Side-chain preferences of a minibinder against the glycine cleavage system H protein

The surface that this binder covers on the glycine cleavage system H protein is built mainly from strands and their adjoining loops, with a few helical residues alongside. It mixes valines and a phenylalanine with several acidic side chains. The binder, a 90-residue miniprotein, meets it with its first and fourth helices. All structures and binding effects described here are inferred by computation, not observed.

Target sequence: MSQIYFTQDHEWLSVEGQVVTVGITNYAQEQLGDLVFVDLPQSGTKLSKGDAAAVVESVKAASDVYAPLDGEVVEINEALANSPELVNQKAEKEGWLWKMTVQDETQLEGLLDEAAYKTLIG

Starting binder sequence: RSKKELARASVRLMRSFIAAIERGEGLEEPDTPESMLAKIQALIDNGALPEGVTRDELEELLAHFKNNPDRLERFVKFINEEKAKKRASQ

Co-folded model of the target and the binder:
């Protein structure tokens, strides 16, 4: 079973084994508006927690998406090159951004669960 | 120049083209990647910079579009969709 975590920067993580899927929350996509472009990291990139790993661009704003953990990118969502609207329509499902390894599982302890995240966004 | 700073310049450029579309400008002609690059070059040459965008930022964005045709095509597609929406509303 996967475990779901959140960050204060409105990323979600779905952890299954040693692999984490990362995306932005439905709250975040609502604040950004319709996306025009998503700039994803490359597979094989080593990320440190807090790195600006991706950029999402709408007509309103450009925003960084931060690496929630240390690890290596193992997959990106190739569908977003032609269909960035998946992030708006299905942010927490088909609109995922990249998958990465979990280098240090203790880093999960600092993340928010769903209840804490819902309190954060009010 | 960071990825975020280039994206911010792109947003501001996009907003300036949308403003022109809302004024009814250029609705008859869909843009192509080539026409968009030429328009951006003309903005640089004439000093007609989007609000909050420096000449250097616009030159870097132009270079980025030339080196990243997928991103340019998405920009053009979005502008053409806005033109189509404006035509349909008239």
């Amino acid at each position: 079973m996967s475990q779901i975590y959140f960050t204060q920067d409105h990323e979600w993580l779905s952890v299954e084994g040693q692999v984490v899927t990362v995306g932005i929350t439905n709250y975040a996509q609502e604040q950004l508006g319709d996306l025009v472009f998503v700039d994803l990291p490359q597979s094989g990139t080593k990320l440190s927690k807090g790195d600006a790993a991706a950029v999402v661009e709408s007509v309103k704003a450009a925003s960084d998406v931060y690496a929630p953990l240390d690890g290596e990118v193992v997959e990106i969502n190739e569908a977003l090159a032609n269909s960035p609207e998946l992030v708006n329509q299905k942010a927490e499902k088909e609109g995922w951004l990249w998958k990465m390894t979990v280098q240090d599982e203790t880093q999960l302890e600092g993340l928010l669960d769903e209840a804490a995240y819902k309190t954060l966004i009010g | 120049r960071s990825k975020k700073e280039l994206a911010r310049a792109s947003v501001r450029l996009m907003r300036s083209f949308i403003a022109a579309i809302e004024r009814g400008e250029g609705l008859e002609e869909p843009d192509t990647p080539e026409s968009m690059l030429a328009k951006i070059q003309a903005l640089i040459d004439n000093g007609a910079l989007p609000e909050g965008v420096t000449r250097d930022e616009l030159e870097e964005l132009l270079a980025h579009f030339k080196n990243n045709p997928d991103r340019l095509e998405r920009f053009v597609k979005f502008i053409n969709e806005e033109k189509a929406k404006k035509r349909a509303s008239q």

Each design below adds mutations to the working design, the best variant up to that point, and is compared with it. The starting sequence holds that role first.

The first design combines S10I and R71Y, and its predicted binding is weaker. Binder Ser10, on helix 1, hydrogen bonds to target Glu57, while binder Arg71, on helix 4, forms a salt bridge with the same glutamate and rests against target Phe37. The variant cannot be placed reliably, so its contacts are unknown. Losing a hydroxyl and a positive charge near one carboxylate is plausibly costly, but the two effects cannot be separated. Neither mutation is kept.

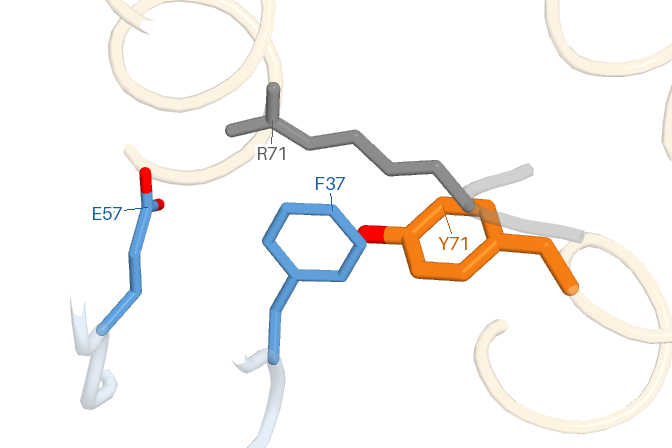
R71Y beside target Phe37 and Glu57, with the old side chain in gray, the new one in orange and target residues in blue. Each close-up shows one of several predicted models, with close polar atoms joined by dashes; a bond that most other predictions lack is treated as absent in the text.

F78D weakens predicted binding. Binder Phe78, on helix 4, lies against target Val36 and Val59. No dependable structure emerges for the variant, but a small, charged aspartate is probably a poor cover for these nonpolar side chains.

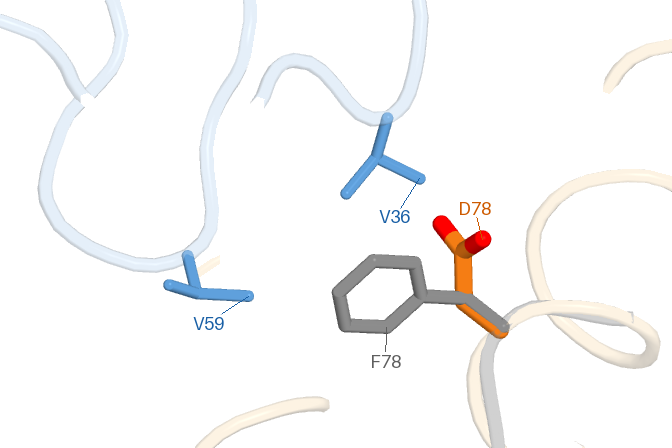
F78D near target Val36 and Val59, with the variant laid onto the earlier design's pose.

With R71I, predicted binding is weaker. Isoleucine might still reach target Phe37, although its placement is uncertain, but it cannot replace the salt bridge to target Glu57. This single mutation suggests that hydrophobic contact alone is not enough here.

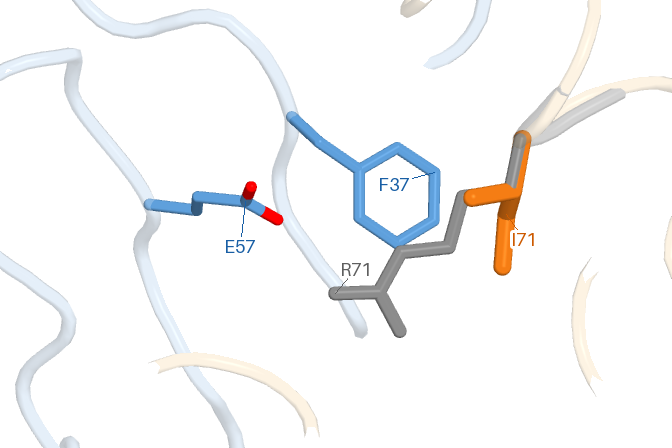
R71I superimposed on the earlier pose, with target Phe37 and Glu57.

R71W also gives weaker predicted binding. Tryptophan offers a ring for target Phe37 and a potential hydrogen bond donor for target Glu57, yet the complex is not modelled with confidence. The bulky, neutral indole may be unable to serve both neighbours as arginine does.

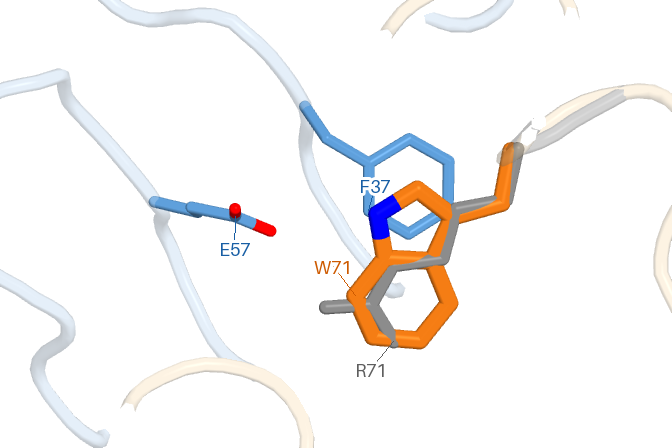
R71W overlaid on the earlier pose, next to target Phe37 and Glu57.

Pairing R74A with F78T weakens predicted binding. Binder Arg74, on helix 4, hydrogen bonds to the backbone of target Val36 and leans on target Pro84. Alanine has neither its reach nor its donors, and threonine offers the target valines much less surface than phenylalanine. The new contacts are unresolved, and either mutation could be responsible.

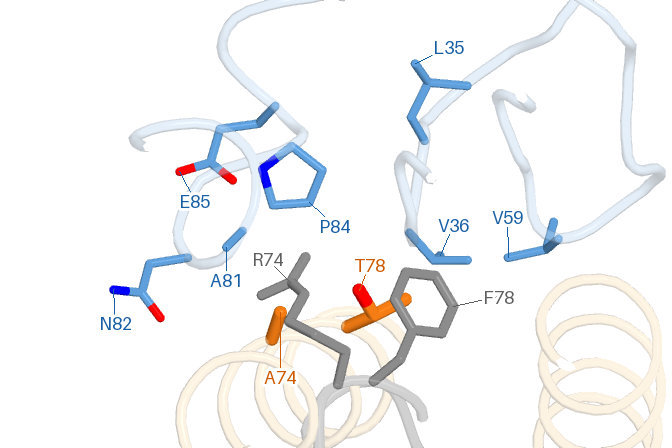
R74A and F78T among target residues including Val36, Val59 and Pro84.

The design carrying S16Y and R74I is predicted to bind more weakly. Binder Ser16, on helix 1, has no persistent target contact, whereas isoleucine at position 74 gives up the side-chain hydrogen bond to the backbone of target Val36. With two changes and no trustworthy structure, this does not establish that position 74 needs arginine.

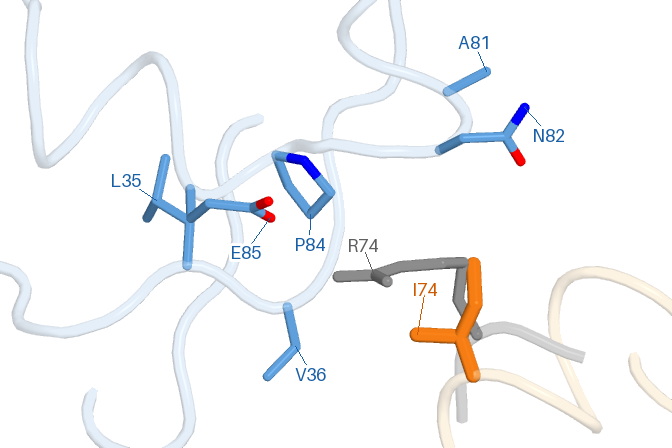
R74I with nearby target residues, including Val36, Asn82 and Pro84.

Predicted binding is weaker after A7L. Binder Ala7, on helix 1, only grazes target Val55, Glu57 and Ala62. Such light contact might look like room to grow, but leucine yields no well-defined arrangement. The gap may be too narrow for much more than a methyl group.

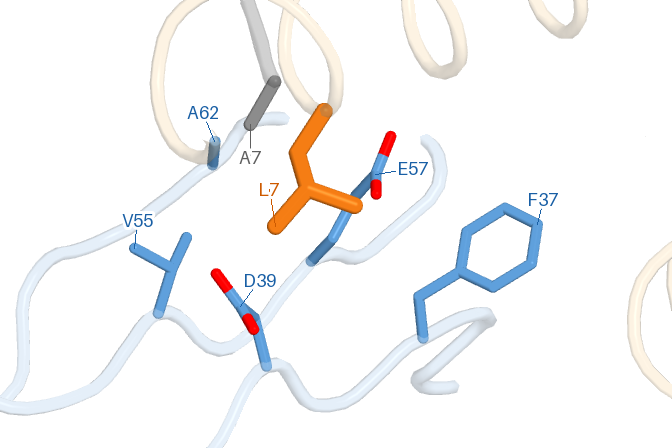
A7L facing target Phe37, Asp39, Val55, Glu57 and Ala62.

F78N leads to weaker predicted binding. Its contacts cannot be assigned, but asparagine is neutral, so the earlier aspartate result is unlikely to reflect charge alone. The shared loss is a large nonpolar face against target Val36 and Val59.

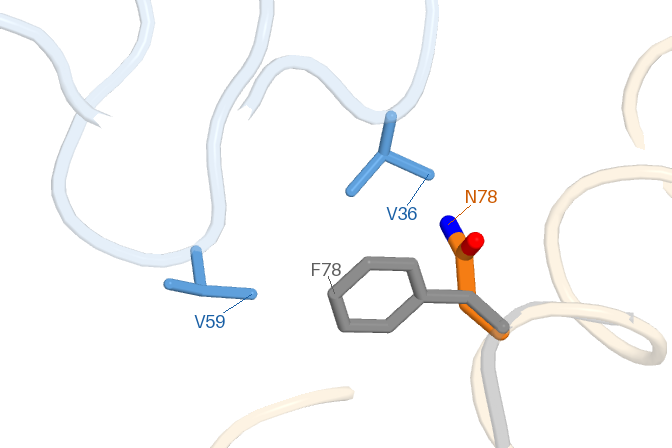
F78N placed on the earlier pose, beside target Val36 and Val59.

For M14V, the prediction is weaker binding. Binder Met14 extends from helix 1 to the same target pair, Val36 and Val59. Valine remains hydrophobic but is shorter and less favorable in a helix. Either property could matter, and the modelled complex is too uncertain to distinguish them.

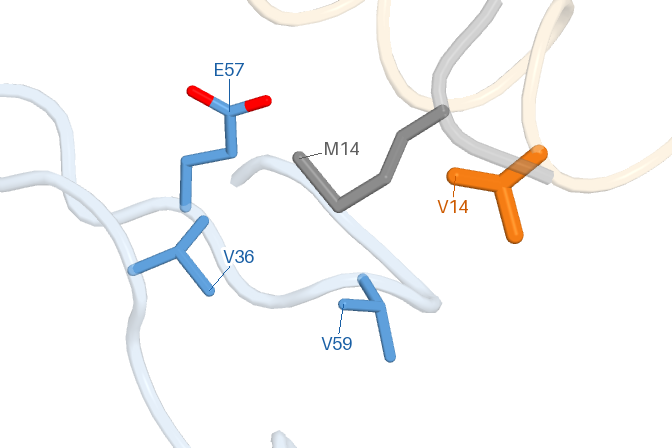
M14V with target Val36, Glu57 and Val59.

R15I weakens predicted binding. From helix 1, binder Arg15 hydrogen bonds to the backbone of target Val59 and Lys60 and lies along that lysine. Isoleucine has no reliable placement, and its side chain cannot donate hydrogen bonds, so a tether to this target loop is probably lost.

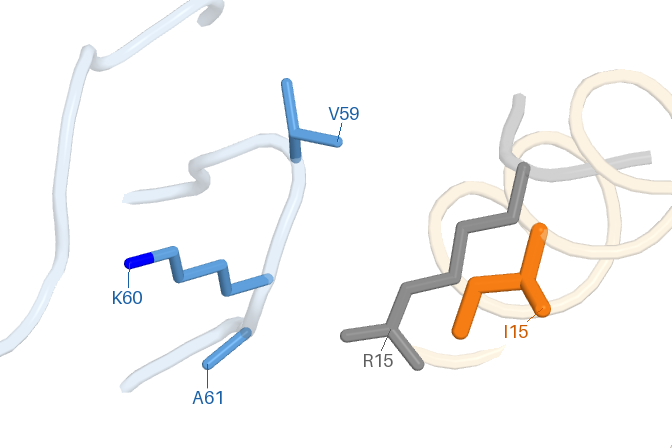
R15I alongside target Val59, Lys60 and Ala61.

With A7H, binding is predicted to be weaker. Alanine's light contacts with target Val55, Glu57 and Ala62 give way to an unresolved interface. Since polar histidine and nonpolar leucine both fare worse, size is the likelier obstacle. The starting sequence is still the working design.

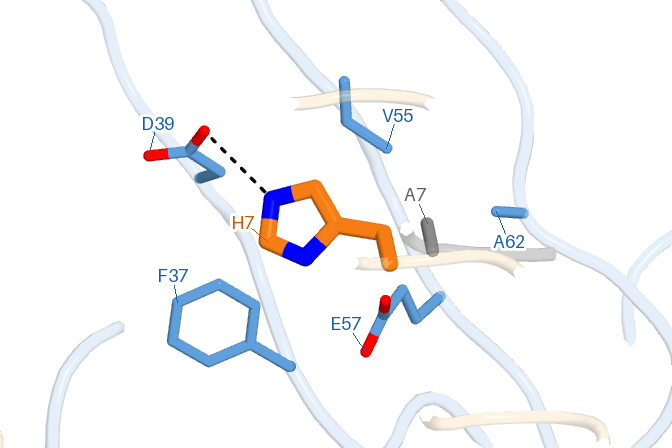
A7H amid target Phe37, Asp39, Val55, Glu57 and Ala62.

K3R makes predicted binding stronger. Binder Lys3, early in helix 1, touches target Val55 and Asp39 and forms a salt bridge with the latter. Arginine keeps the packing and salt bridge at Asp39 and trades the Val55 contact for hydrogen bonds to the backbone of target Ala52 and Ala53. Its broad guanidinium group probably helps by engaging a carboxylate and backbone carbonyls at once. K3R enters the working design.

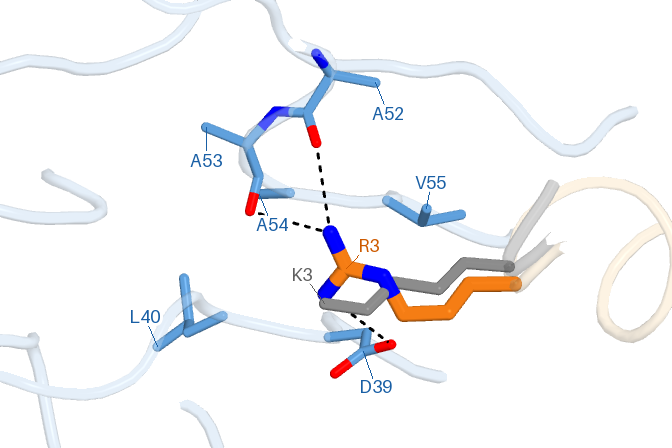
K3R with target residues including Asp39, Ala52, Ala53 and Val55.

On this background, R74L gives stronger predicted binding. Binder Arg74 here hydrogen bonds to the backbone of target Val36 and Ala81 and contacts Pro84. Leucine gives up those bonds and settles against target Asn82 and Pro84. Elsewhere, binder Phe78 gains contact with target Asp34, while binder Met14 loses target Val59. A compact, helix-favoring nonpolar side chain seems to suit this patch. The earlier alanine and isoleucine may fit less well, or may have been undermined by their accompanying mutations. R74L is carried forward.

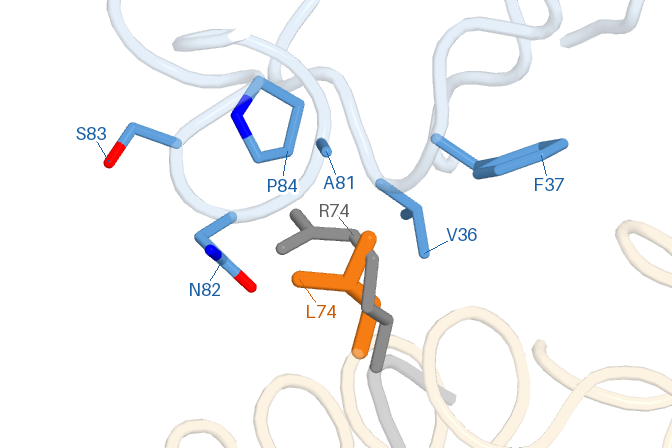
R74L near target residues including Val36, Ala81, Asn82 and Pro84.

Together, E51N and F78T make predicted binding far weaker. Binder Glu51 sits in a loop without lasting target contact, while Phe78 now spans target Asp34, Val36 and Val59. The variant has no credible bound structure. Loss of the ring is the likelier cause, given the single mutations at position 78, although E51N may contribute.

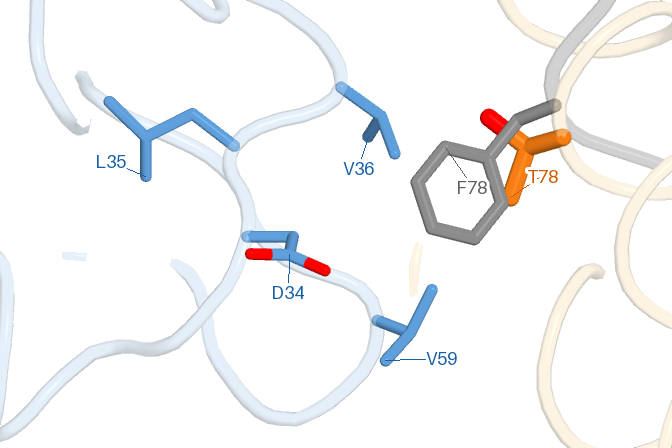
F78T beside target Asp34, Leu35, Val36 and Val59.

Predicted binding is much weaker with R71V. Valine cannot reproduce the salt bridge to target Glu57, and whether it reaches target Phe37 is unclear. As with isoleucine, the result suggests that the glutamate needs a polar partner here.

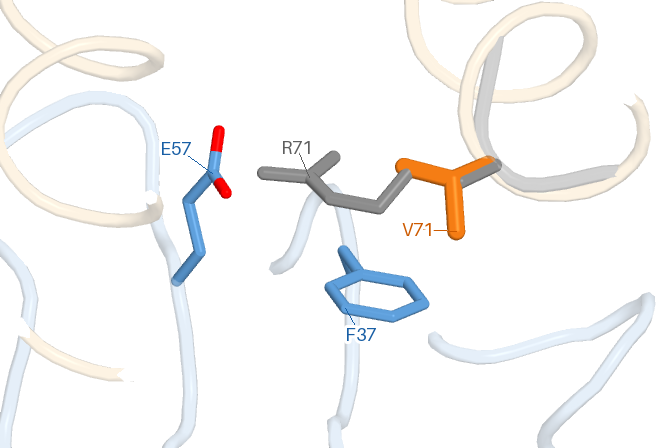
R71V mapped onto the earlier pose, with target Phe37 and Glu57.

Combining D70Q with R71H strengthens predicted binding. Binder His71 keeps the contact with target Phe37 and replaces the salt bridge to Glu57 with a hydrogen bond. Next to it on helix 4, Asp70 has no steady target partner, and its replacement Gln70 just brushes target Ala81. Histidine may position a donor where the larger tyrosine and tryptophan cannot, and removing a negative charge may help near an acidic target. Neither mutation is tested alone, so the gain belongs to the pair, and both join the working design.

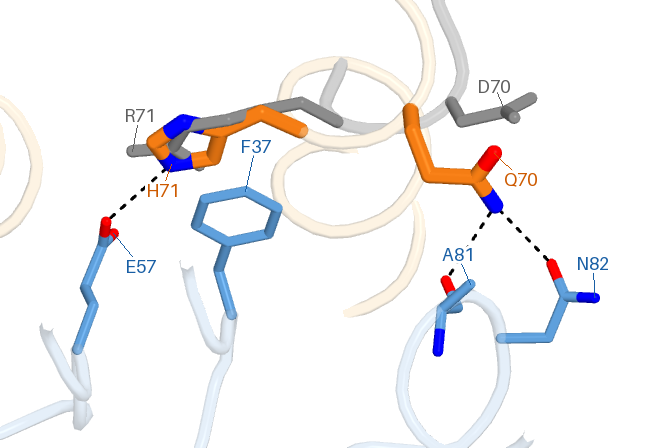
R71H and D70Q with target Phe37, Glu57, Ala81 and Asn82.

R3W leaves predicted binding far weaker. In the working design, binder Arg3 forms a salt bridge with target Asp39 and hydrogen bonds to the backbone of Asp39 and Ala53. Tryptophan cannot be positioned with confidence. It lacks the charge and flexibility shared by lysine and arginine, which probably explains the loss, and it is not kept.

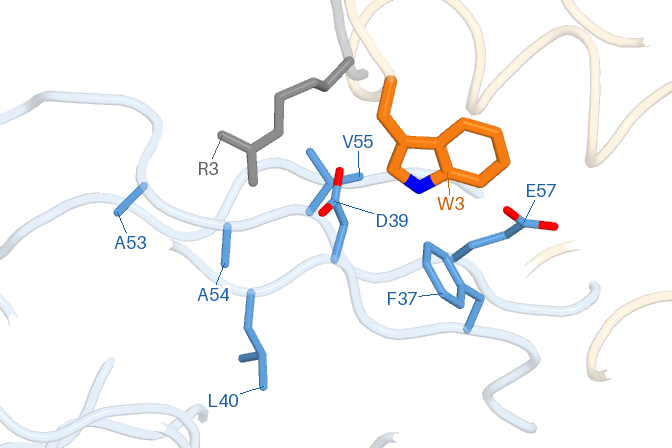
R3W set onto the earlier pose, near target residues including Asp39, Ala53 and Val55.

The best design overall carries K3R, D70Q, R71H and R74L. Its predicted binding is far stronger than that of the starting sequence, and its interface is modelled with confidence.

Final binder sequence: RSRKELARASVRLMRSFIAAIERGEGLEEPDTPESMLAKIQALIDNGALPEGVTRDELEELLAHFKNNPQHLELFVKFINEEKAKKRASQ

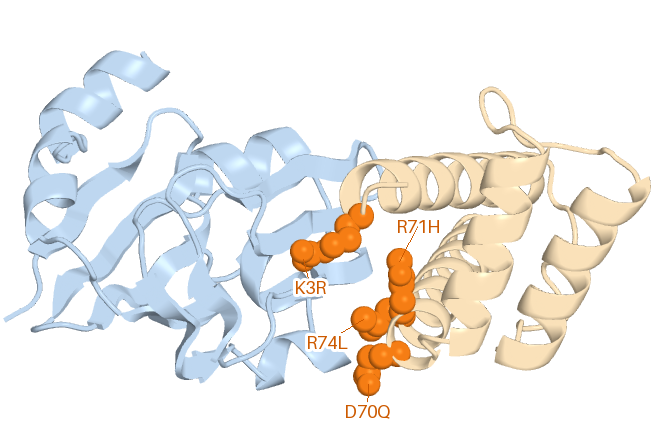
The whole final complex, with the target in pale blue, the binder in pale orange and side chains that differ from the start as orange spheres.

The predictions favor a binder that covers this target's nonpolar patches while supplying donors to its carboxylates and backbone. On helix 1, this means arginine at position 3 for target Asp39 and Ala53, a long nonpolar Met14 for target Val36, and Arg15 for the backbone of target Val59. Binder Ser10 hydrogen bonds to target Glu57, though it is never mutated alone. Binder Lys4 contacts target Ala62 and Asp64, and binder Val11 contacts target Glu57, Lys60 and Ala61, but their preferences are untested.

On helix 4, the predictions favor a side chain at position 71 that both meets target Phe37 and bonds to Glu57, with histidine alongside Gln70 faring best. They also favor leucine at position 74, against target Phe37, Asn82 and Pro84, and phenylalanine at position 78, across target Asp34, Val36 and Val59. They argue against bulk at position 7, tryptophan at 3, valine at 14, isoleucine at 15, aliphatic or large aromatic residues at 71, and small polar residues at 78.